The target is a transcription initiation protein from Microbacteriaceae.

Target sequence: MTHYLISFPSEAMVLSEEDFAIVVDTSHDVVREMRDAGVLVFAGGIDEGTPPVRVGADNAVSTGTYPQTVGLTGGFTVIDVATREEAVQWAARVAAGCRCTQELRAFHPDDLSRP

Starting nanobody, numbered sequentially along the chain: QVQLVESGGGSVQAGGSLRLSCAASGNTSSILAMGWFRQAPGKEREGVAALNVVLGETYYADSVKGRFTVSLDNAKNTVYLQMNSLKPEDTALYYCAALTSGPDSDEDPGFFNPYWGQGTQVTVSA

A model of the two together, with the target as the first chain:
């Protein structure tokens, strides 16, 4: 069992006027499918109305992101599945539900990150 | 968390023009797309035009392509629908809509929130 990150940046959203009307329901349905299958760890959209900050070890807070992470926006899903092939199949279903291509990344197996 | 206010509706003769406006307020930095929908009496609501706010890409229903133009003024958080060469079949209640990032609530695990305006009437006489 491996955790996988399924994500898309807000820039990837390409919604026709027809897709606009249904995407809330279709994306909600795919999250339910993952939950009902017992593979969902987390799903959510970044609150882009709250500006990101960088926090130092001394609790110093600076506005903004690293330059490399300015695009960490949009939606994020974490699943727990046995194989990469299964993760690809779930990512494809998320892509259909959200009407945009998803990025898929694997986490290293780590017993400390499990509940 | 987003409020939408439409304006610019009214009556016009066939062949005329109208410009609809939709001003967004509240958590506008979370808006991913804005669009215009319409509903004529006795018909289902249909999409007219949409704009991807992030990429600036625009989309149109076949029935309005070439006649209607959607645009965005980022400084005012306002989307416009320029309607030219209007026909009697364009008569409808026109709604502005916005799609934001994030779930609707803790009860609704998803990626998007929709918001709708109250609508503005467009009447095109023959």
């Amino acid at each position: 069992m491996t955790h996988y990150l399924i994500s898309f940046p807000s820039e990837a959203m390409v919604l026709s006027e027809e897709d606009f009307a249904i995407v809330v329901d279709t994306s909600h349905d795919v999250v339910r499918e993952m939950r009902d299958a017992g593979v969902l760890v987390f799903a959510g959209g970044i609150d882009e109305g709250t500006p990101p900050v960088r926090v130092g070890a001394d609790n110093a807070v600076s506005t903004g992101t690293y330059p490399q992470t300015v695009g960490l926006t949009g939606g994020f899903t974490v699943i727990d599945v046995a194989t990469r092939e299964e993760a690809v199949q779930w990512a494809a279903r998320v892509a259909a539900g959200c009407r945009c291509t998803q990025e898929l990344r694997a986490f290293h197996p780590d017993d400390l990150s499990r509940p | 968390q987003v409020q939408l206010v439409e304006s610019g509706g009214g009556s016009v003769q066939a062949g005329g023009s109208l410009r609809l406006s939709c001003a967004a307020s509240g958590n506008t930095s979370s808006i991913l797309a804005m669009g215009w929908f319409r509903q004529a009496p006795g018909k289902e609501r249909e999409g007219v035009a949409a704009l991807n706010v992030v990429l600036g890409e625009t989309y149109y229903a076949d029935s309005v392509k070439g006649r209607f133009t959607v645009s965005l003024d980022n400084a005012k958080n306002t989307v416009y629908l320029q309607m030219n060469s209007l026909k009697p079949e364009d008569t409808a209640l026109y709604y502005c809509a916005a799609l934001t990032s994030g779930p609707d609530s803790d009860e609704d695990p998803g990626f998007f929130n929709p918001y709708w305006g109250q609508g503005t009437q467009v009447t095109v006489s023959a």

Every structure and binding outcome here is a computational prediction, and none comes from an experiment.

## Step 1: Positions 32 and 97

Do Leu32Met and Ala97Trp in the nanobody favor binding or disfavor it? They are predicted to disfavor it, so the starting sequence remains the working design. Leu32 in CDR1 only grazes target Ser10, Met13 and Glu48, while Ala97 in CDR3 sits against target Phe20. The variant cannot be placed reliably on the target. Tryptophan may be too bulky beside that ring, though the methionine could also contribute.

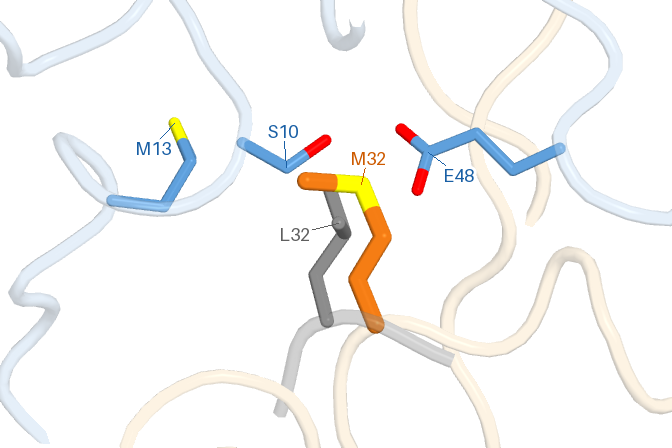
Leu32Met near target Ser10, Met13 and Glu48, with the old side chain gray, the new one orange and target residues blue. Here and below, any dashes link polar atoms that lie close in one sampled model; the discussion ignores those that don't recur across predictions.

## Step 2: Positions 59 and 108

Does the variant with Tyr59Leu and Asp108Ser retain less affinity than the working design? Yes, its predicted affinity is lower. Tyr59 in CDR2 lies along target Val14, Leu15 and Ser16, whereas Asp108 in CDR3 just brushes target His28. No dependable complex emerges after the changes. One possibility is that leucine cannot cover this target loop as a flat ring does.

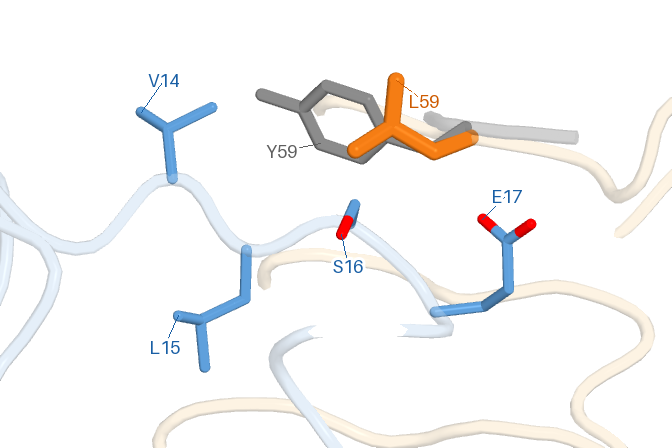
Tyr59Leu beside target Val14, Leu15, Ser16 and Glu17.

## Step 3: Positions 33 and 112

Following Ala33Gly and Phe112Ile, how does the binder compare with the working design? It is predicted to bind worse, and its placement becomes uncertain. Ala33 in CDR1 rests on target Phe20, and Phe112 in CDR3 nestles among target Phe8, Met13, Val23, Ser27 and Cys98. Both changes trim nonpolar side chains, which could leave these mostly greasy surfaces less well covered.

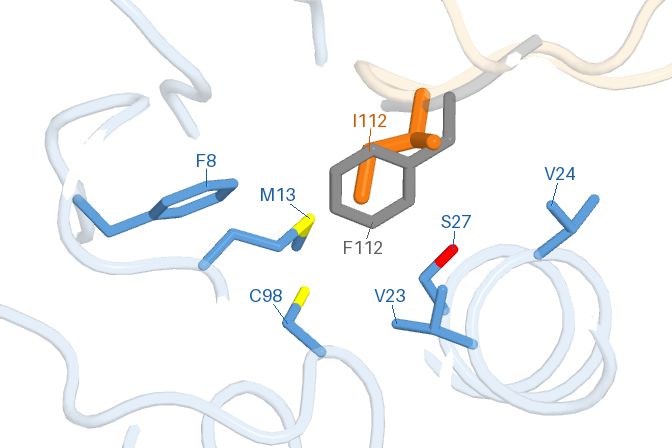
Phe112Ile among target Phe8, Met13, Val23, Ser27 and Cys98.

## Step 4: Three changes in CDR3

Do Ala97Leu, Asp108Gln and Phe111Leu improve on the working design? No, predicted binding declines, with no clear bound arrangement. Phe111 normally fills a site lined by target Phe8, Val31, Ala43, Gly44, Gly75 and Cys98. Glycines leave backbone exposed, which may suit a flat ring better than a branched leucine. The binder's new Leu97 might also crowd target Phe20, while Asp108 has only a faint contact with target His28 to lose.

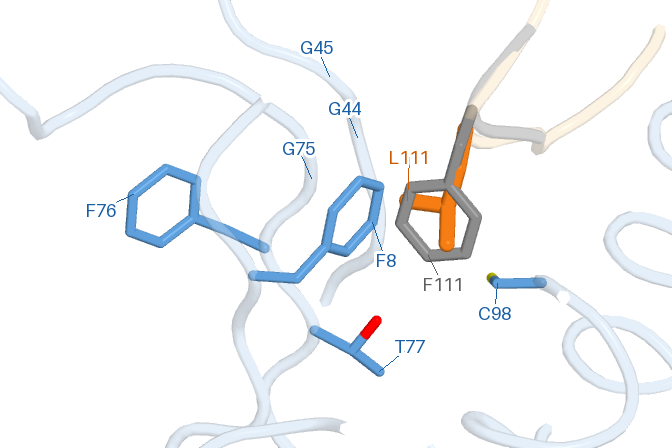
Phe111Leu with target Phe8, Gly44, Gly75 and Cys98 among its neighbors.

## Step 5: Positions 52 and 112

Do Asn52Val and Phe112Arg loosen the binder's hold? No, the predicted hold is about the same, and the working design stays as it is. The nanobody sits differently, however. Residue 52 in CDR2 trades a hydrogen bond to the backbone of target Met13 for packing against target Val24, and Arg112 finds no lasting partner. This result therefore says little about whether arginine fits the phenylalanine's pocket.

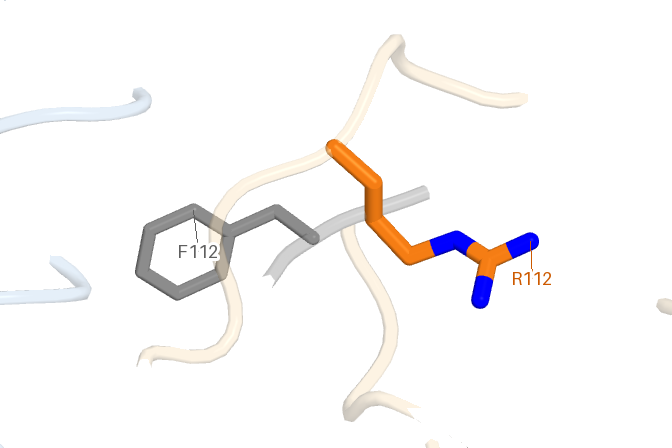
Phe112Arg, with the old binder laid onto the new pose and no target residue near enough to draw.

## Step 6: Positions 34 and 113

Do Met34Tyr and Asn113Ser help binding or hinder it? They are predicted to help, and both enter the working design. Residue 34 in CDR1 only skims target Phe20 before and after, and residue 113 in CDR3 has no stable contact in either form.

Elsewhere, binder Asn27 and Ser30 gain hydrogen bonds to target Asp47. Binder Asn52 loses its bond to the backbone of target Met13 and settles against target Val14. The benefit may be indirect, through the way the loops sit.

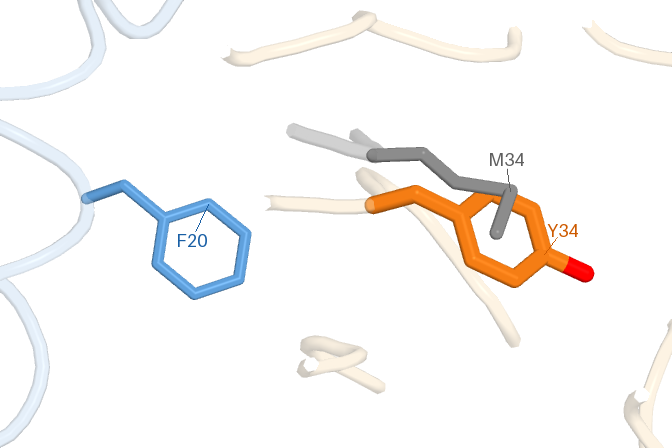
Met34Tyr beside target Phe20.

## Step 7: Positions 30 and 112

Do Ser30Asp and Phe112Arg leave the binder with less affinity than the working design? Yes, far less is predicted, and no convincing complex forms. Ser30 in CDR1 hydrogen-bonds to target Asp47 and the backbone of target Glu48 and Gly49, so aspartate brings negative charge to an acidic loop. In this orientation, Arg112 would also put a charge in a largely nonpolar pocket. Either could be costly.

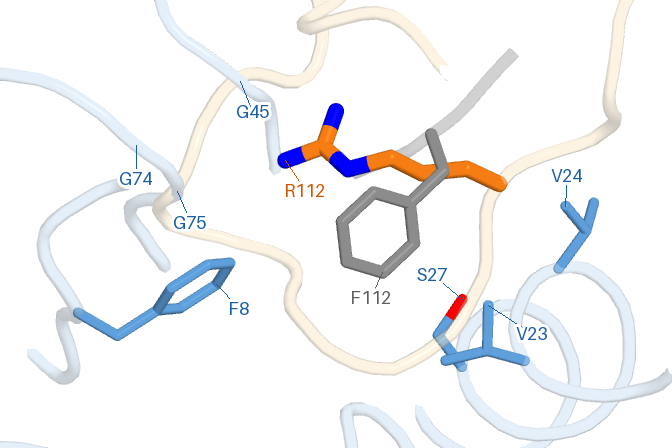
Phe112Arg laid onto the earlier design's pose, near target Phe8, Val23, Val24 and Ser27.

## Step 8: Positions 53 and 102

With Val53Thr and Gly102Asn, how does the binder measure up to the working design? It is predicted to bind better, so both changes carry forward. Residue 53 in CDR2 makes no consistent contact either way, and residue 102 in CDR3 shifts a glancing touch from target Gly45 to Asp47. Binder Ser30 even loses its hydrogen bonds to target Asp47 and Gly49. The contacts do not explain this gain.

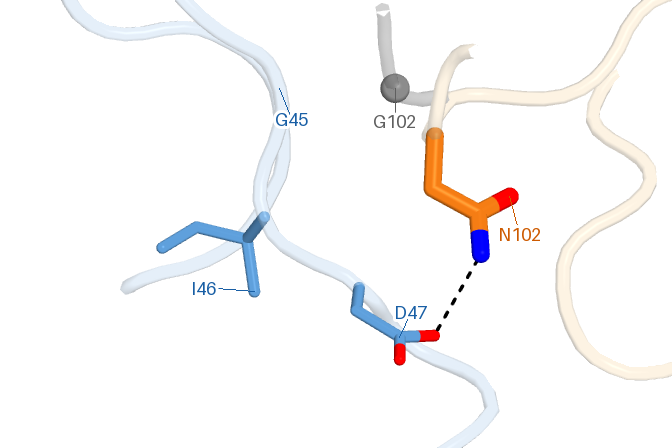
Gly102Asn next to target Gly45, Ile46 and Asp47.

## Step 9: Positions 50, 59 and 108

Does the version with Ala50Ser, Tyr59Phe and Asp108Pro bind any better? No, predicted binding is on a par, and the changes are left behind. In CDR2, Ser50 keeps alanine's contact with target Glu17 and adds hydrogen bonds to the backbone of target Leu15 and Glu17. Phe59 covers the same loop as tyrosine, suggesting that the ring matters more than the hydroxyl.

Asp108 by now forms salt bridges with target Arg32 and Arg35. Proline exchanges these for packing against target Val31 and both arginines, plus a backbone hydrogen bond to target His28. Gains and losses may cancel.

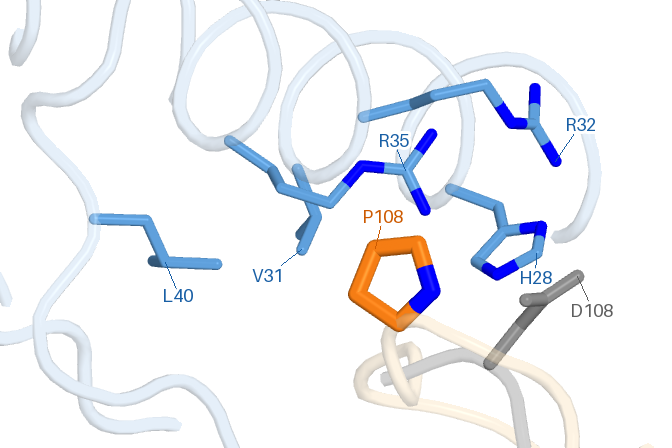
Asp108Pro facing target His28, Val31, Arg32 and Arg35.

## Step 10: Positions 58 and 109

Do Thr58Ala and Pro109Tyr weaken the grip on the target? No, the modeled grip is essentially unaffected, and the working design stands. Residue 58 in CDR2 has no regular partner as threonine or alanine. Pro109 in CDR3 lightly touches target His28, Val31, Leu40 and Ala43, while tyrosine brushes only the histidine. Neither side chain seems to carry much of the interface.

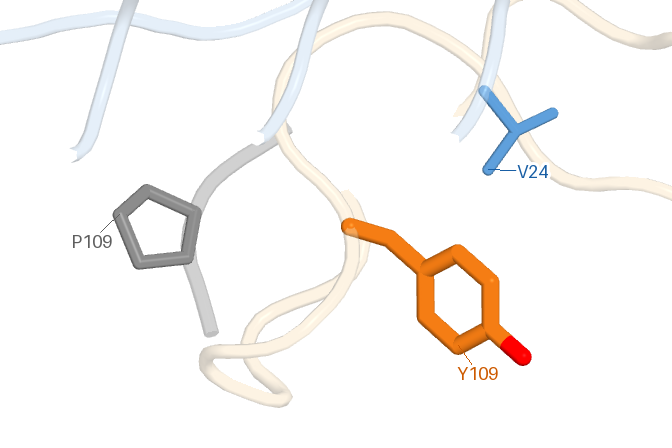
Pro109Tyr near target Val24, with the old binder laid onto the new pose.

## Step 11: Positions 59, 97 and 108

Do Tyr59Gln, Ala97Trp and Asp108Leu work for binding or against it? Strongly against it, in the prediction, and the binder has no trustworthy placement. The changes remove the ring lying along target Val14 to Ser16, add bulk at target Phe20 and give up the salt bridges to target Arg32 and Arg35. Step 9 loses those bridges at no net cost, so their loss may not be the whole explanation.

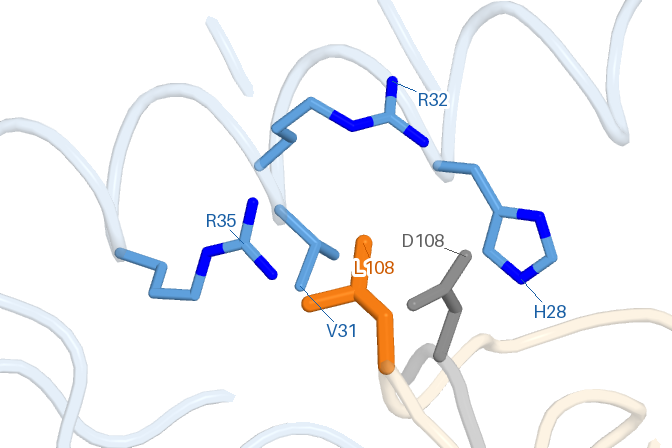
Asp108Leu beside target His28, Val31, Arg32 and Arg35.

## Step 12: Positions 35, 109 and 110

Does the variant carrying Gly35Tyr, Pro109Leu and Gly110Asp keep less affinity than the working design? Yes, its computed affinity is much lower, and its position is unresolved. The original contacts are all light: Gly35 in CDR1 with target Phe20, Pro109 around target His28 and Val31, and Gly110 with target His28, Gly44 and Gly45. Glycine fits tight spaces and unusual backbone turns, so replacing either binder glycine could cause crowding or strain.

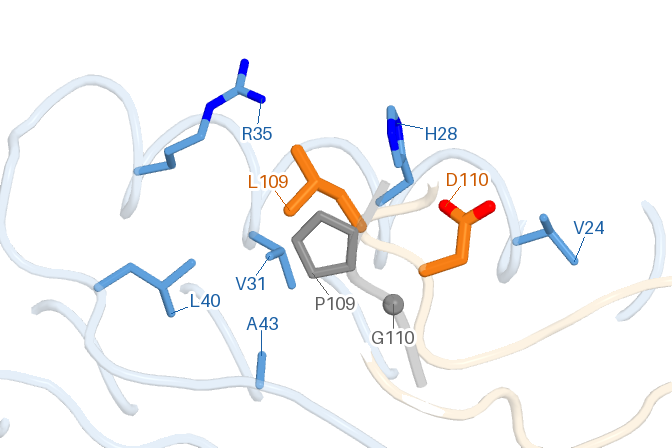
Pro109Leu and Gly110Asp near target His28, Val31, Leu40 and Ala43.

## Step 13: Positions 35, 52 and 101

After Gly35Trp, Asn52Phe and Ser101Arg, how does binding compare with the working design? It is predicted to be far worse, with no credible docked structure. Asn52 and Ser101 hydrogen-bond to the target backbone at Leu15 and Ile46, respectively. Phenylalanine's side chain cannot make such a bond, and arginine is probably too long to stand in for serine. Tryptophan also adds considerable bulk near target Phe20.

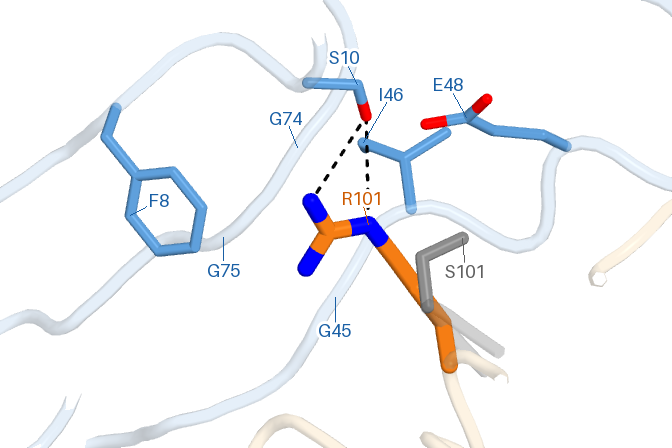
Ser101Arg near target Phe8, Gly45, Ile46 and Glu48.

## Step 14: Positions 55, 102 and 114

Do Leu55Ser, Asn102Gly and Pro114Ser improve binding over the working design? Yes, predicted binding improves, and all three are kept. Residue 55 in CDR2 moves its faint contact from target Glu11 to Met13 and Val14. Residue 102 returns to the original glycine near target Gly45, and Ser114 touches target Val24 more lightly than proline does.

Meanwhile, binder Leu99 gains packing against target Val23, and binder Asp108 loses its salt bridge to target Arg35. CDR3 may settle more comfortably, but no single change can take the credit.

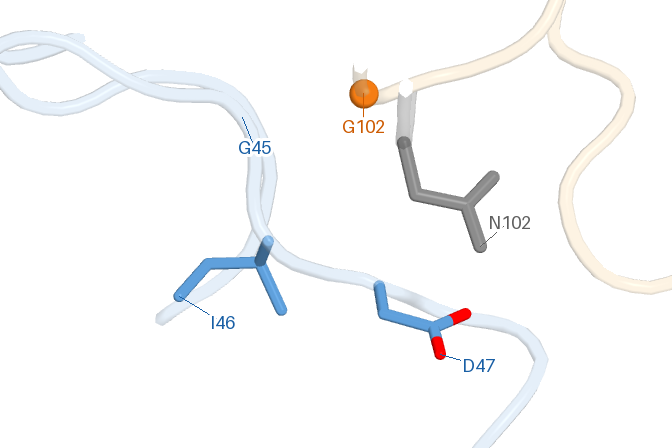
Asn102Gly alongside target Gly45, Ile46 and Asp47.

## Step 15: Positions 57 and 113

Do Glu57Lys and Ser113Lys reduce the binder's hold? Yes, the predicted hold is weaker. Glu57 in CDR2 leans on target Val14, a contact that lysine does not maintain, and binder Asn52 loses its packing there too. Residue 113 only grazes target Val24 in either form. New packing elsewhere, on target Leu15 and Val31, apparently fails to compensate.

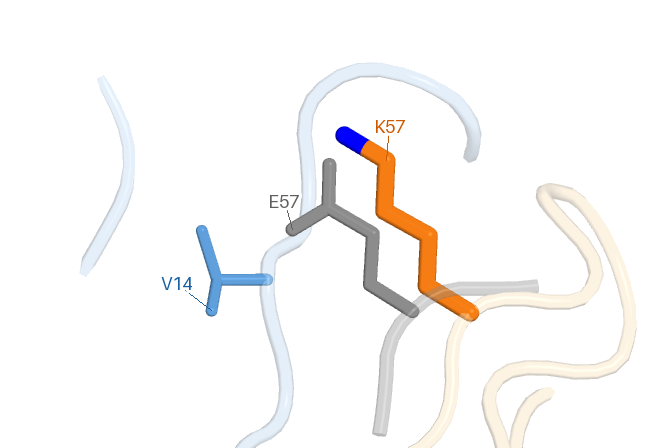
Glu57Lys beside target Val14.

## Step 16: Positions 101 and 114

Are Ser101Ala and Ser114Arg favorable for binding or unfavorable? The prediction is unfavorable. Arg114 makes more contact than serine, lying against target Phe20 and Val24 and hydrogen-bonding to the backbone of target Phe20 and Ala21. Ala101, however, lacks the hydroxyl that bonds to the backbone of target Ile46. That loss, or the cost of pinning down a flexible arginine, may outweigh the additions.

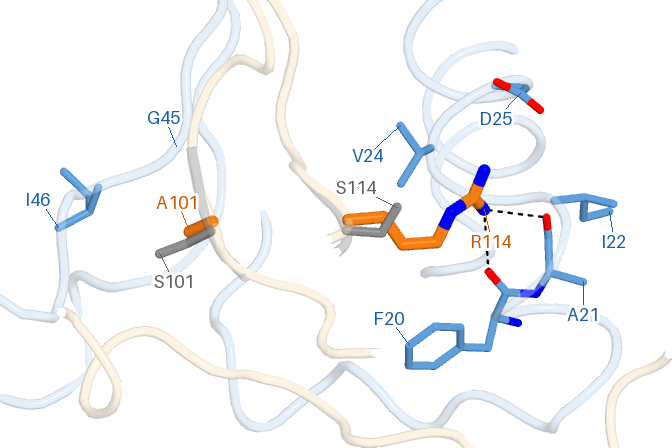
Ser114Arg and Ser101Ala with target Phe20, Ala21, Val24 and Ile46.

## Step 17: Positions 50, 102 and 111

Does the variant with Ala50Asp, Gly102Tyr and Phe111Glu retain less affinity than the working design? Yes, predicted affinity falls steeply. Glu111 hydrogen-bonds to target Thr77 and still meets target Cys98, but loses the ring's packing on target Val31, Ala43, Gly44, Gly75 and Val94. Burying a charge there is probably expensive. Asp50 swaps packing on target Glu17 for a bond to its backbone, bringing like charges close, while Tyr102 merely skims target Asp47.

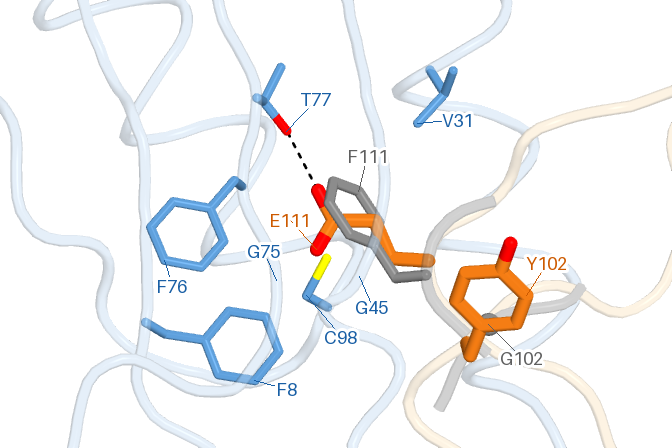
Phe111Glu and Gly102Tyr, with target Phe8, Val31, Gly75, Thr77 and Cys98.

## What the predictions favor

The best design comes from step 14 and carries Met34Tyr, Val53Thr, Leu55Ser, Asn113Ser and Pro114Ser. It is predicted to bind far better than the start, with moderate confidence in the modeled interface.

Final sequence: QVQLVESGGGSVQAGGSLRLSCAASGNTSSILAYGWFRQAPGKEREGVAALNTVSGETYYADSVKGRFTVSLDNAKNTVYLQMNSLKPEDTALYYCAALTSGPDSDEDPGFFSSYWGQGTQVTVSA

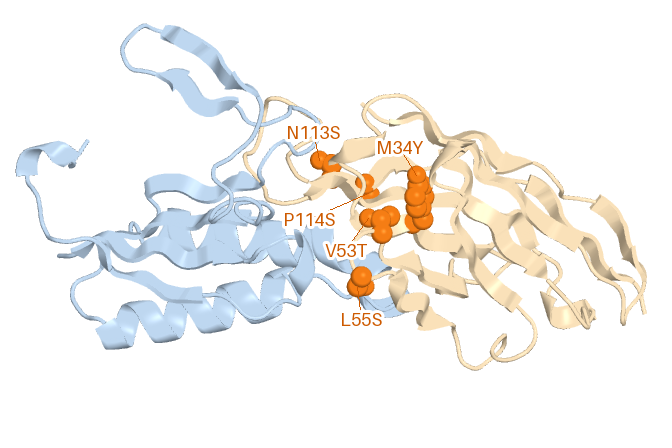
The final complex, with the target pale blue, the binder pale orange and side chains that differ from the start as orange spheres.

The predictions favor aromatic rings at binder positions 111 and 112, filling the largely nonpolar surface around target Phe8, Val23, Val31 and Cys98. Target Phe20 is cradled by the binder's small Ala33 and Ala97 and hydrophobic Phe37 and Leu99. Along target Val14 to Ser16, they favor a ring at binder position 59, with Glu57 retained nearby. Short polar side chains at binder positions 52 and 101 supply hydrogen bonds to the target backbone.

Combinations that add bulk at binder positions 35 or 97, or put smaller or charged residues at 111 or 112, are disfavored, apart from one that sits differently on the target. Because the changes always come in groups, these preferences are inferences. The predicted gains come from keeping the central contacts and adjusting residues at their edges.